Student: The target is the ribosomal silencing factor RsfS from Chloroflexota: MNLSPDTRRERRRSLEPAKLAHLIVDLLEEHLAVEIVMLDLREITPLADFFVICTAESNRQTRMLQEIIAEELKKEHNTRPLSTEGEPASGWVLLDYNTVVVHIFSKETRAFYRLEELWKEAPVVLKIQ
The starting minibinder is: MSEEKLTPKEVMKKLVSLYRSRSSDGNKLVFNKEELKELFSEELAEAIFKIYEEAREEVAKSKDPELYGFVFLARVQIFLEKNQ

Structure prediction before any mutation:
């Protein structure tokens, strides 16, 4: 008999929000996403604890980044997104991991929405490139 | 309901909860005005609905409208902070 939701398993695979966000930043950097920003939203909005925002240089890279994040978090941490929204061809893909929301933009779409300006009072935990 | 004024944080918690419940069920973030009136005063519900409509139109002009939800939520928060 398999009791899949073992609390010991959940505890081992349940990442703290900041650690989850940093893991995602590491994956993005390893796969050459640029302009990576991690925002601390915990005292700013109930939308999430952190945003991780990056730029992909092509639709193919956007799809690859989306797939790598999903596969690594599922494989290593049994963690799946609550939802995924957008498509690589649209220039904006959103991965909602509840406490951490990942935004993968094309350069053009990132400049158009200026998402970090909407939360410009949020502390910037890190910024790469 | 009525007179108890919700704080901006309480308003945002209700909206985020509604958004997330629809996203996890595979439904897109689609508000109708009646749902908002059940959660908020008529005046606040109308203001929130207007922000929702504007966010949908803005996203639809540039790209696939699937991502208007987070734009909408961010703009409601800004609106609420201005009207504290």
């Amino acid at each position: 008999m398999n009791l899949s939701p073992d609390t010991r398993r959940e505890r081992r695979r349940s990442l703290e929000p900041a650690k989850l966000a940093h893991l995602i930043v590491d994956l993005l950097e390893e796969h050459l996403a640029v302009e990576i920003v991690m925002l601390d939203l915990r005292e700013i909005t109930p939308l999430a604890d952190f945003f991780v925002i990056c730029t992909a240089e092509s639709n193919r890279q956007t799809r690859m980044l989306q797939e790598i994040i999903a596969e690594e978090l599922k494989k290593e941490h049994n963690t799946r997104p609550l939802s995924t929204e957008g498509e690589p061809a649209s220039g904006w893909v959103l991965l909602d991991y509840n406490t951490v929301v990942v935004h993968i933009f094309s350069k053009e779409t990132r400049a158009f929405y200026r998402l970090e300006e909407l939360w410009k009072e949020a502390p910037v935990v890190l910024k790469i490139q | 309901m009525s007179e108890e004024k919700l704080t901006p944080k309480e308003v945002m918690k209700k909206l985020v909860s509604l958004y997330r419940s629809r996203s996890s069920d595979g439904n897109k973030l689609v508000f109708n005005k009646e749902e908002l009136k059940e959660l908020f005063s008529e005046e606040l519900a109308e203001a929130i609905f207007k922000i929702y409509e504007e966010a949908r139109e803005e996203v639809a002009k540039s790209k696939d409208p699937e991502l208007y939800g987070f734009v909408f939520l961010a703009r409601v928060q800004i609106f609420l902070e201005k009207n504290q």

Tutor: All structures and outcomes here are computed predictions, untested by experiment.

Student: The first design changes lysine 13 to isoleucine, arginine 20 to glutamine and glutamine 77 to leucine. What do the originals touch?

Tutor: Lys13, in the binder's first helix, rests against target Pro46. Nearby Arg20 forms a salt bridge with target Asp96 and hydrogen bonds to the Leu47 and Asn98 backbones. Gln77, in the fourth helix, hydrogen bonds to target Ile44 and Thr45. Predicted affinity decreases, and no reliable pose emerges. Losing those polar bonds may matter, but no substitution can be blamed individually.

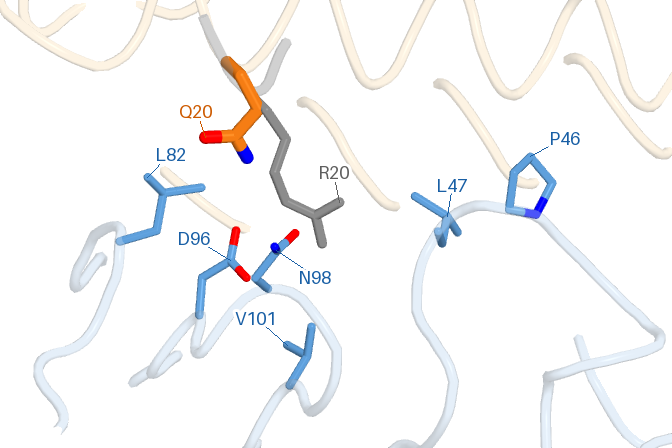
Arginine 20 to glutamine, overlaid on the earlier pose near target Leu47, Asp96 and Asn98, with the old side chain gray, the new orange and the target blue. Dashes in these pictures mark polar contacts in a single prediction; a bond that most other predictions lack is treated as absent in the text.

Student: What about proline 8 to valine, serine 23 to arginine and leucine 67 to asparagine?

Tutor: Pro8 has no lasting target contact, while Ser23 in the first helix and Leu67 in a loop only graze the region of target Glu85. This design is predicted to bind more tightly and becomes the running best. Arg23 forms a salt bridge with Glu85, and Asn67 hydrogen bonds to the target backbone at Gly86 and Trp92. Either could explain the gain; Val8 stays off the interface.

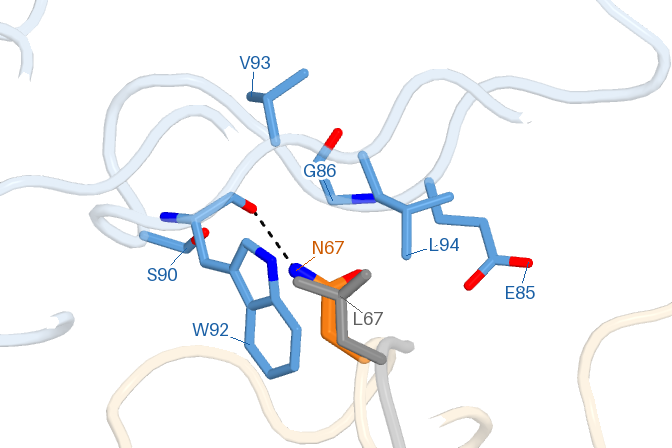
Leucine 67 to asparagine, beside target Glu85, Gly86 and Trp92.

Student: And aspartate 64 to asparagine?

Tutor: This loop residue lies against target Ser90. Predicted affinity increases, so Asn64 is carried forward. It keeps that contact, and binder Val16 now meets target Pro46. Removing a negative charge near the target's Glu85 and Glu87 plausibly eases repulsion.

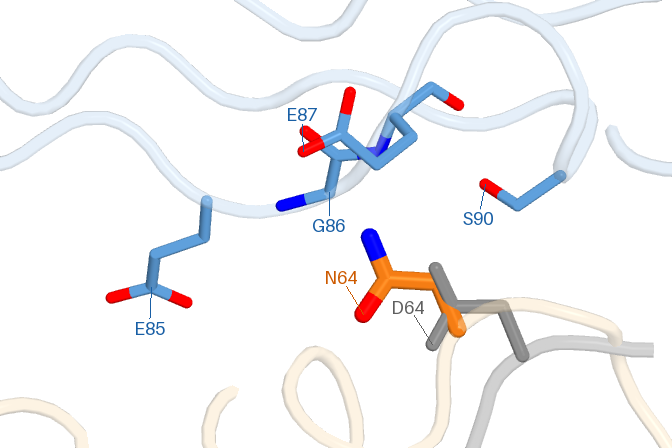
Aspartate 64 to asparagine, near target Glu85, Glu87 and Ser90.

Student: Next come serine 62 to glycine, phenylalanine 70 to glutamine and valine 71 to leucine.

Tutor: Ser62, in the third helix, has no persistent contact here. In the fourth, Phe70 sits against target Leu47, Phe51, Leu94 and Val101, and Val71 against Trp92 and Tyr113. The trio is predicted to bind more tightly and joins the running best. Gln70 contacts target Trp92, Leu94 and His103, Leu71 keeps valine's partners, and Gly62 makes no steady contact. The helix may settle better this way, though the credit cannot be divided.

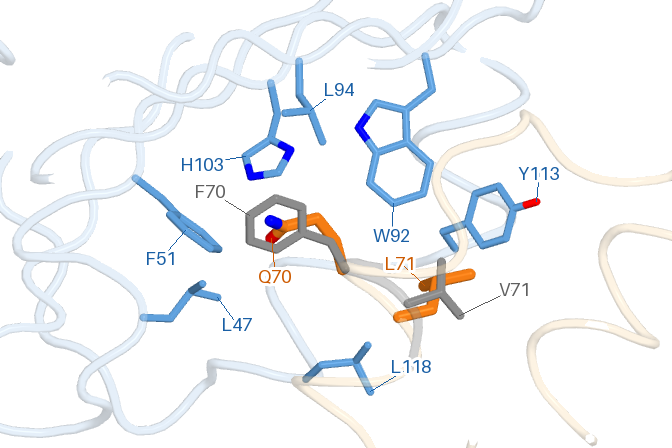
Phenylalanine 70 to glutamine and valine 71 to leucine, around target Trp92, Leu94, His103 and Tyr113.

Student: How does alanine 74 to leucine fare?

Tutor: Ala74, in the fourth helix, nestles against target Leu118 and Trp119. Predicted affinity decreases sharply. Leu74 reaches target Leu47, Phe51 and Trp92, but the binder shifts and its Arg23 loses the salt bridge to Glu85. Leucine probably needs more room than the original arrangement allows.

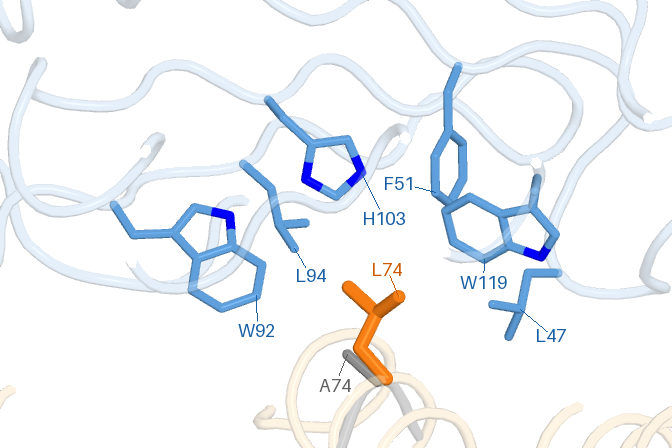
Alanine 74 to leucine, with the old binder overlaid on the new pose, near target Phe51, Trp92 and Trp119.

Student: What happens with arginine 20 to tyrosine?

Tutor: Arg20 still links target Asp96 with the Leu47 and Asn98 backbones. The design is predicted to bind much more weakly. Tyr20 merely brushes those residues, and binder Tyr19 loses its hydrogen bond to target Glu85. The site seems to need arginine's positive charge and spread of hydrogen bond donors.

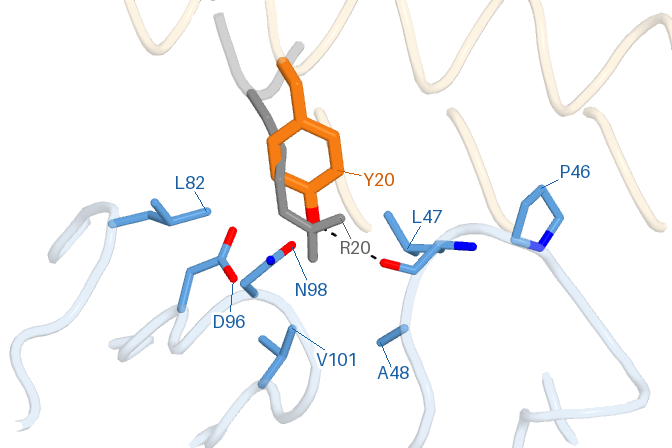
Arginine 20 to tyrosine, near target Leu47, Asp96 and Asn98.

Student: And asparagine 67 to isoleucine?

Tutor: Asn67 bonds to the target backbone at Gly86 and Trp92. There is a large decrease in predicted affinity. Ile67 touches target Glu85, Trp92, Val93 and Leu94, but its side chain cannot hydrogen bond. Broader contact apparently does not compensate for leaving those backbone groups without a partner.

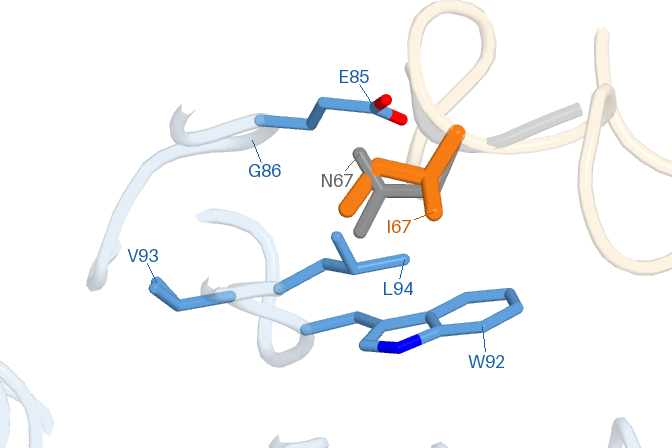
Asparagine 67 to isoleucine, beside target Gly86, Trp92, Val93 and Leu94.

Student: What does glutamine 70 to tyrosine do?

Tutor: Gln70 lies against target Trp92, Leu94 and His103. With tyrosine, the binder is predicted to bind far more weakly. The ring reaches target Phe51 and Val101 and hydrogen bonds to Asp96, giving up Trp92 and His103. This resembles the earlier phenylalanine's placement, suggesting that an aromatic ring fits less well here than a slim amide.

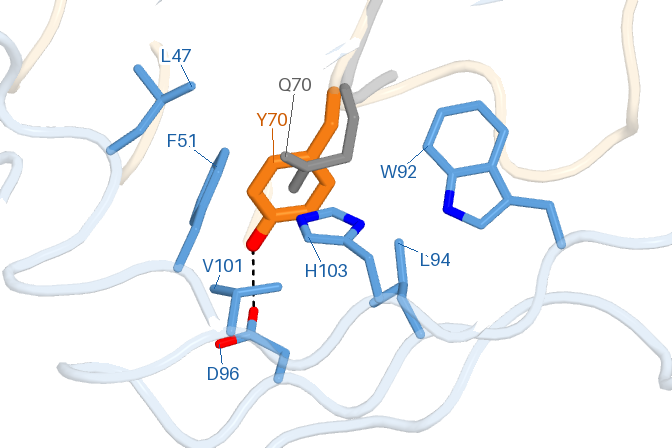
Glutamine 70 to tyrosine, among target Phe51, Leu94, Asp96 and His103.

Student: How about lysine 63 to glycine?

Tutor: Lys63, in the loop, only skims target Tyr113. Predicted affinity increases, and Gly63 enters the running best. Glycine itself hardly contacts the target, but binder Val59 gains a backbone hydrogen bond to Tyr113, and Arg20 an additional bond to target Asn98. A more flexible loop may let its neighbors settle.

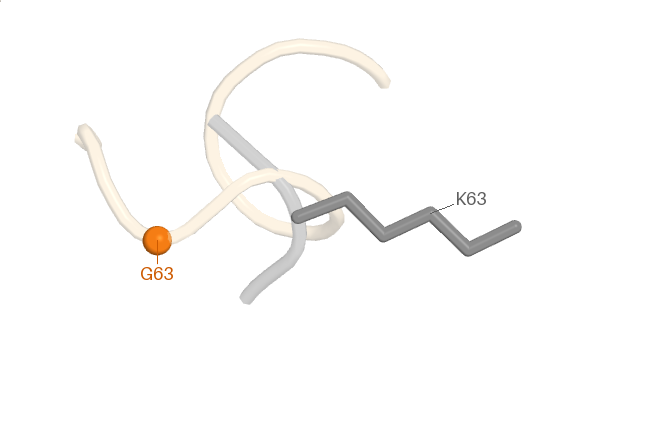
Lysine 63 to glycine, with the old binder overlaid on the new pose and no target residue close enough to draw.

Student: Now take arginine 20 to isoleucine, arginine 23 to glutamate and serine 24 to glutamate.

Tutor: The arginines pair with target Asp96 and Glu85, respectively, and Ser24 grazes target Leu82. Predicted affinity decreases greatly, with no dependable pose. Removing both positive charges and adding negative ones probably clashes with this acidic patch.

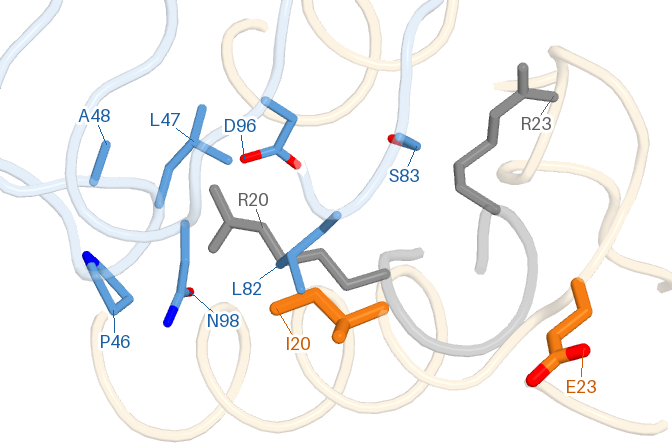
Arginine 20 to isoleucine and arginine 23 to glutamate, overlaid on the earlier pose near target Leu82, Ser83 and Asp96.

Student: What about glutamate 66 to aspartate?

Tutor: Glu66, in the loop, lightly touches target Glu85 and Gly86. Predicted affinity is essentially unchanged, so the running best keeps glutamate. Asp66 still just grazes Glu85, as might be expected of a peripheral residue that keeps its charge.

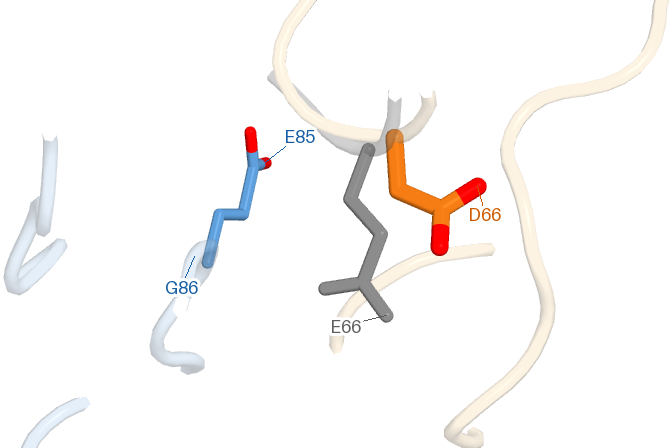
Glutamate 66 to aspartate, beside target Glu85 and Gly86.

Student: And lysine 13 to glutamate, tyrosine 19 to lysine and asparagine 67 to serine?

Tutor: Lys13 meets target Pro46, Tyr19 hydrogen bonds to target Glu85, and Asn67 holds the Gly86 and Trp92 backbones. This combination is predicted to bind much more weakly. Glu13 keeps its contact and Lys19 forms a salt bridge with Glu85, but Ser67 loses the backbone bonds. Serine may be too short, although the other substitutions could contribute.

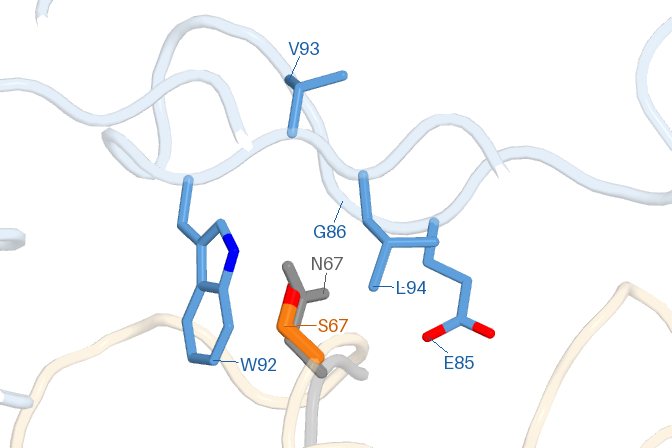
Asparagine 67 to serine, near target Glu85, Gly86 and Trp92.

Student: What comes of lysine 13 to glutamine, serine 24 to alanine and glutamine 77 to aspartate?

Tutor: Lys13 touches target Pro46 and Ser24 skims Leu82. Gln77 bonds to the target's Ile44 backbone and Thr45 while leaning on Trp119. Predicted affinity decreases steeply. Gln13 and Ala24 keep the old contacts, whereas Asp77 retains only the Thr45 bond. That makes the shorter, charged aspartate the likeliest cause, though it is not tested alone.

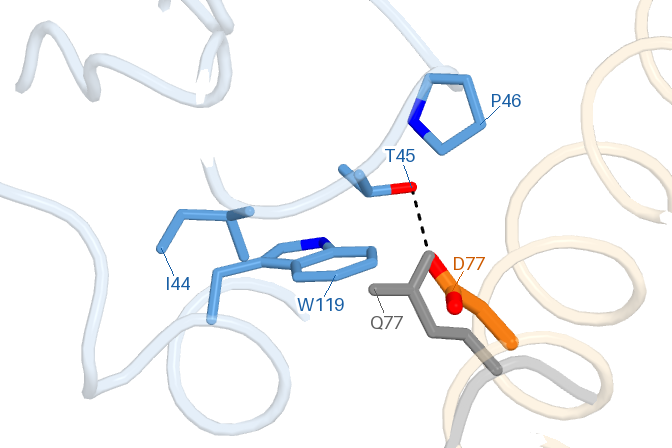
Glutamine 77 to aspartate, near target Ile44, Thr45 and Trp119.

Student: Consider arginine 20 to leucine, glutamine 70 to glutamate and glutamine 77 to arginine.

Tutor: Arg20 holds target Asp96, Gln70 contacts Leu94 and His103, and Gln77 bonds to Ile44 and Thr45. The design is predicted to bind far more weakly, and its placement is uncertain. Leucine cannot make arginine's polar bonds, and the charges replacing the neutral amides may add to the loss.

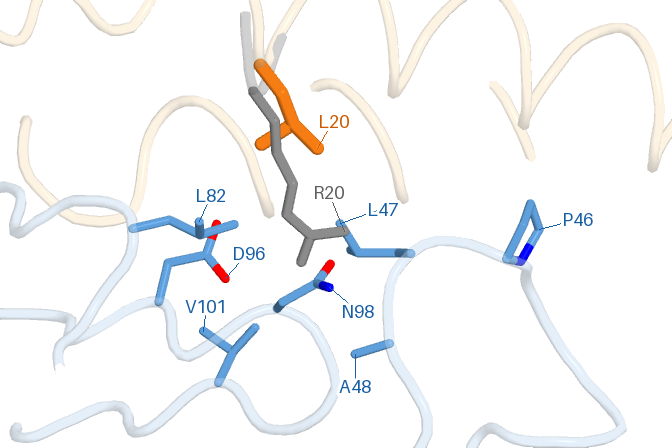
Arginine 20 to leucine, overlaid on the earlier pose near target Leu47, Asp96 and Asn98.

Student: How about arginine 20 to alanine, arginine 23 to histidine and glycine 62 to leucine?

Tutor: The arginines engage target Asp96 and Glu85, while Gly62 lies at the edge of target Phe112 and Tyr113. A large decrease in predicted affinity follows, without a trustworthy pose. Alanine and the mostly neutral histidine probably cannot replace the salt bridges; leucine's part is unclear.

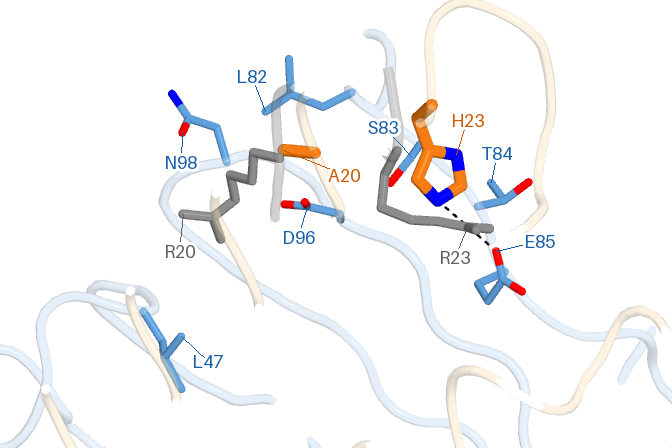
Arginine 20 to alanine and arginine 23 to histidine, near target Glu85, Asp96 and Asn98.

Student: And arginine 23 to histidine, glutamate 66 to leucine and asparagine 67 to aspartate?

Tutor: All three lie by target Glu85: Arg23 pairs with it, Glu66 grazes it, and Asn67 also bonds to the nearby backbone. Predicted affinity decreases markedly. His23 hydrogen bonds to Glu85 and Leu66 touches target Gly86 and Trp92, but Asp67 loses the backbone bonds and puts negative charge beside Glu85. Repulsion and the lost salt bridge may both contribute.

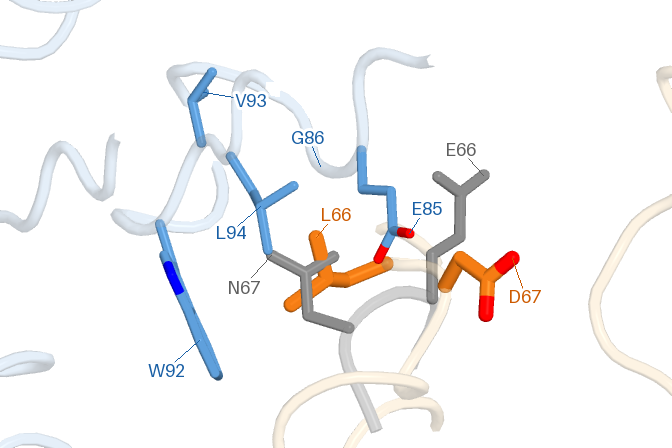
Asparagine 67 to aspartate and glutamate 66 to leucine, near target Glu85, Gly86 and Trp92.

Student: What of arginine 20 to serine, glycine 62 to lysine and glutamine 77 to tryptophan?

Tutor: Arg20 bridges to target Asp96, Gly62 brushes Phe112 and Tyr113, and Gln77 bonds to Ile44 and Thr45. This design is predicted to bind much more weakly, and no convincing pose appears. Serine likely falls short of arginine's partners, and bulky tryptophan may disrupt glutamine's site.

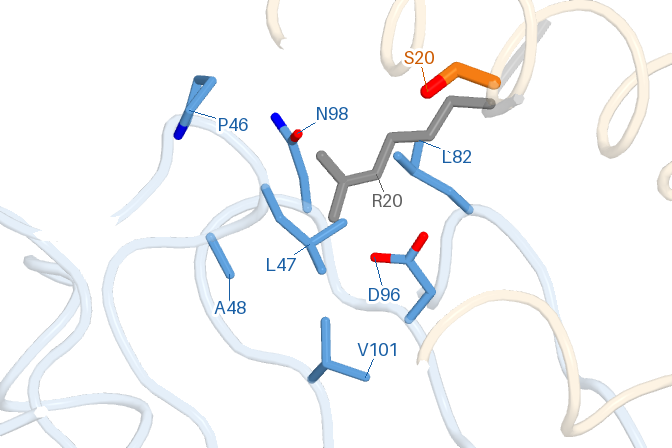
Arginine 20 to serine, overlaid on the earlier pose near target Leu47, Asp96 and Asn98.

Student: And valine 59 to alanine?

Tutor: Val59, in the third helix, rests against target Tyr113 and hydrogen bonds to it through its backbone. Predicted affinity increases, making this the running best. Ala59 keeps the bond, and binder Asn64 gains a backbone bond to Tyr113 too. The smaller side chain may let the loop approach more closely.

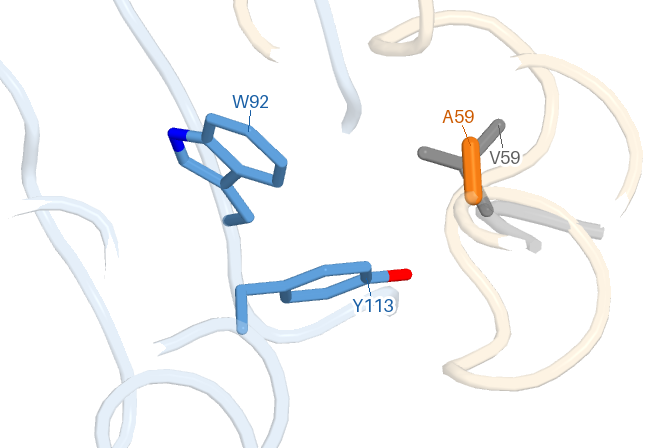
Valine 59 to alanine, near target Trp92 and Tyr113.

Student: Which design is best overall?

Tutor: That last one, which has a confidently modelled interface and is predicted to bind far more tightly than the start. It carries Val8, Arg23, Ala59, Gly62, Gly63, Asn64, Asn67, Gln70 and Leu71: MSEEKLTVKEVMKKLVSLYRSRRSDGNKLVFNKEELKELFSEELAEAIFKIYEEAREEAAKGGNPENYGQLFLARVQIFLEKNQ

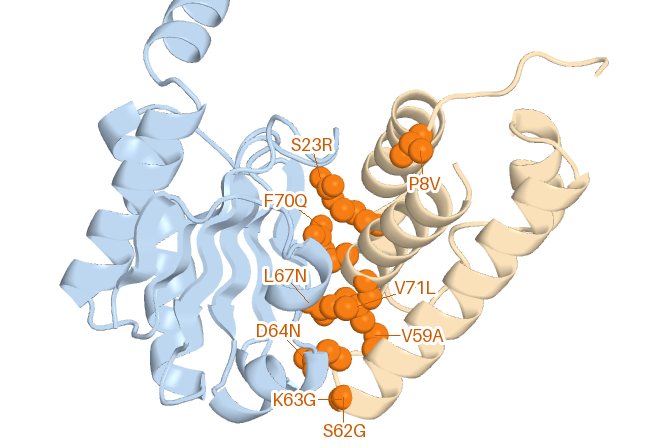
The final complex, with the target pale blue, the binder pale orange and side chains that differ from the start as orange spheres.

Student: So what does this target want from a binder?

Tutor: The predictions favor positive charge facing the target's acidic Asp96 and Glu85. Binder Arg20 appears central, as every design replacing it fares worse. In the final model Arg23 also pairs with Asp96, while Tyr19 bonds to Glu85.

They also favor neutral amides: binder Asn64 by target Ser90, Asn67 bonding to the Trp92 backbone, Gln70 against Leu94 and His103, and Gln77 at Ile44 and Thr45. Binder Leu71 supplies hydrophobic contact with target Trp92 and Tyr113, and small residues suit binder positions 59, 63 and 74.

The predictions argue against bulk at binder position 74, an aromatic ring at 70, added negative charge near the acidic patch, and trading the hydrogen bonds at 20 or 67 for hydrophobic contact.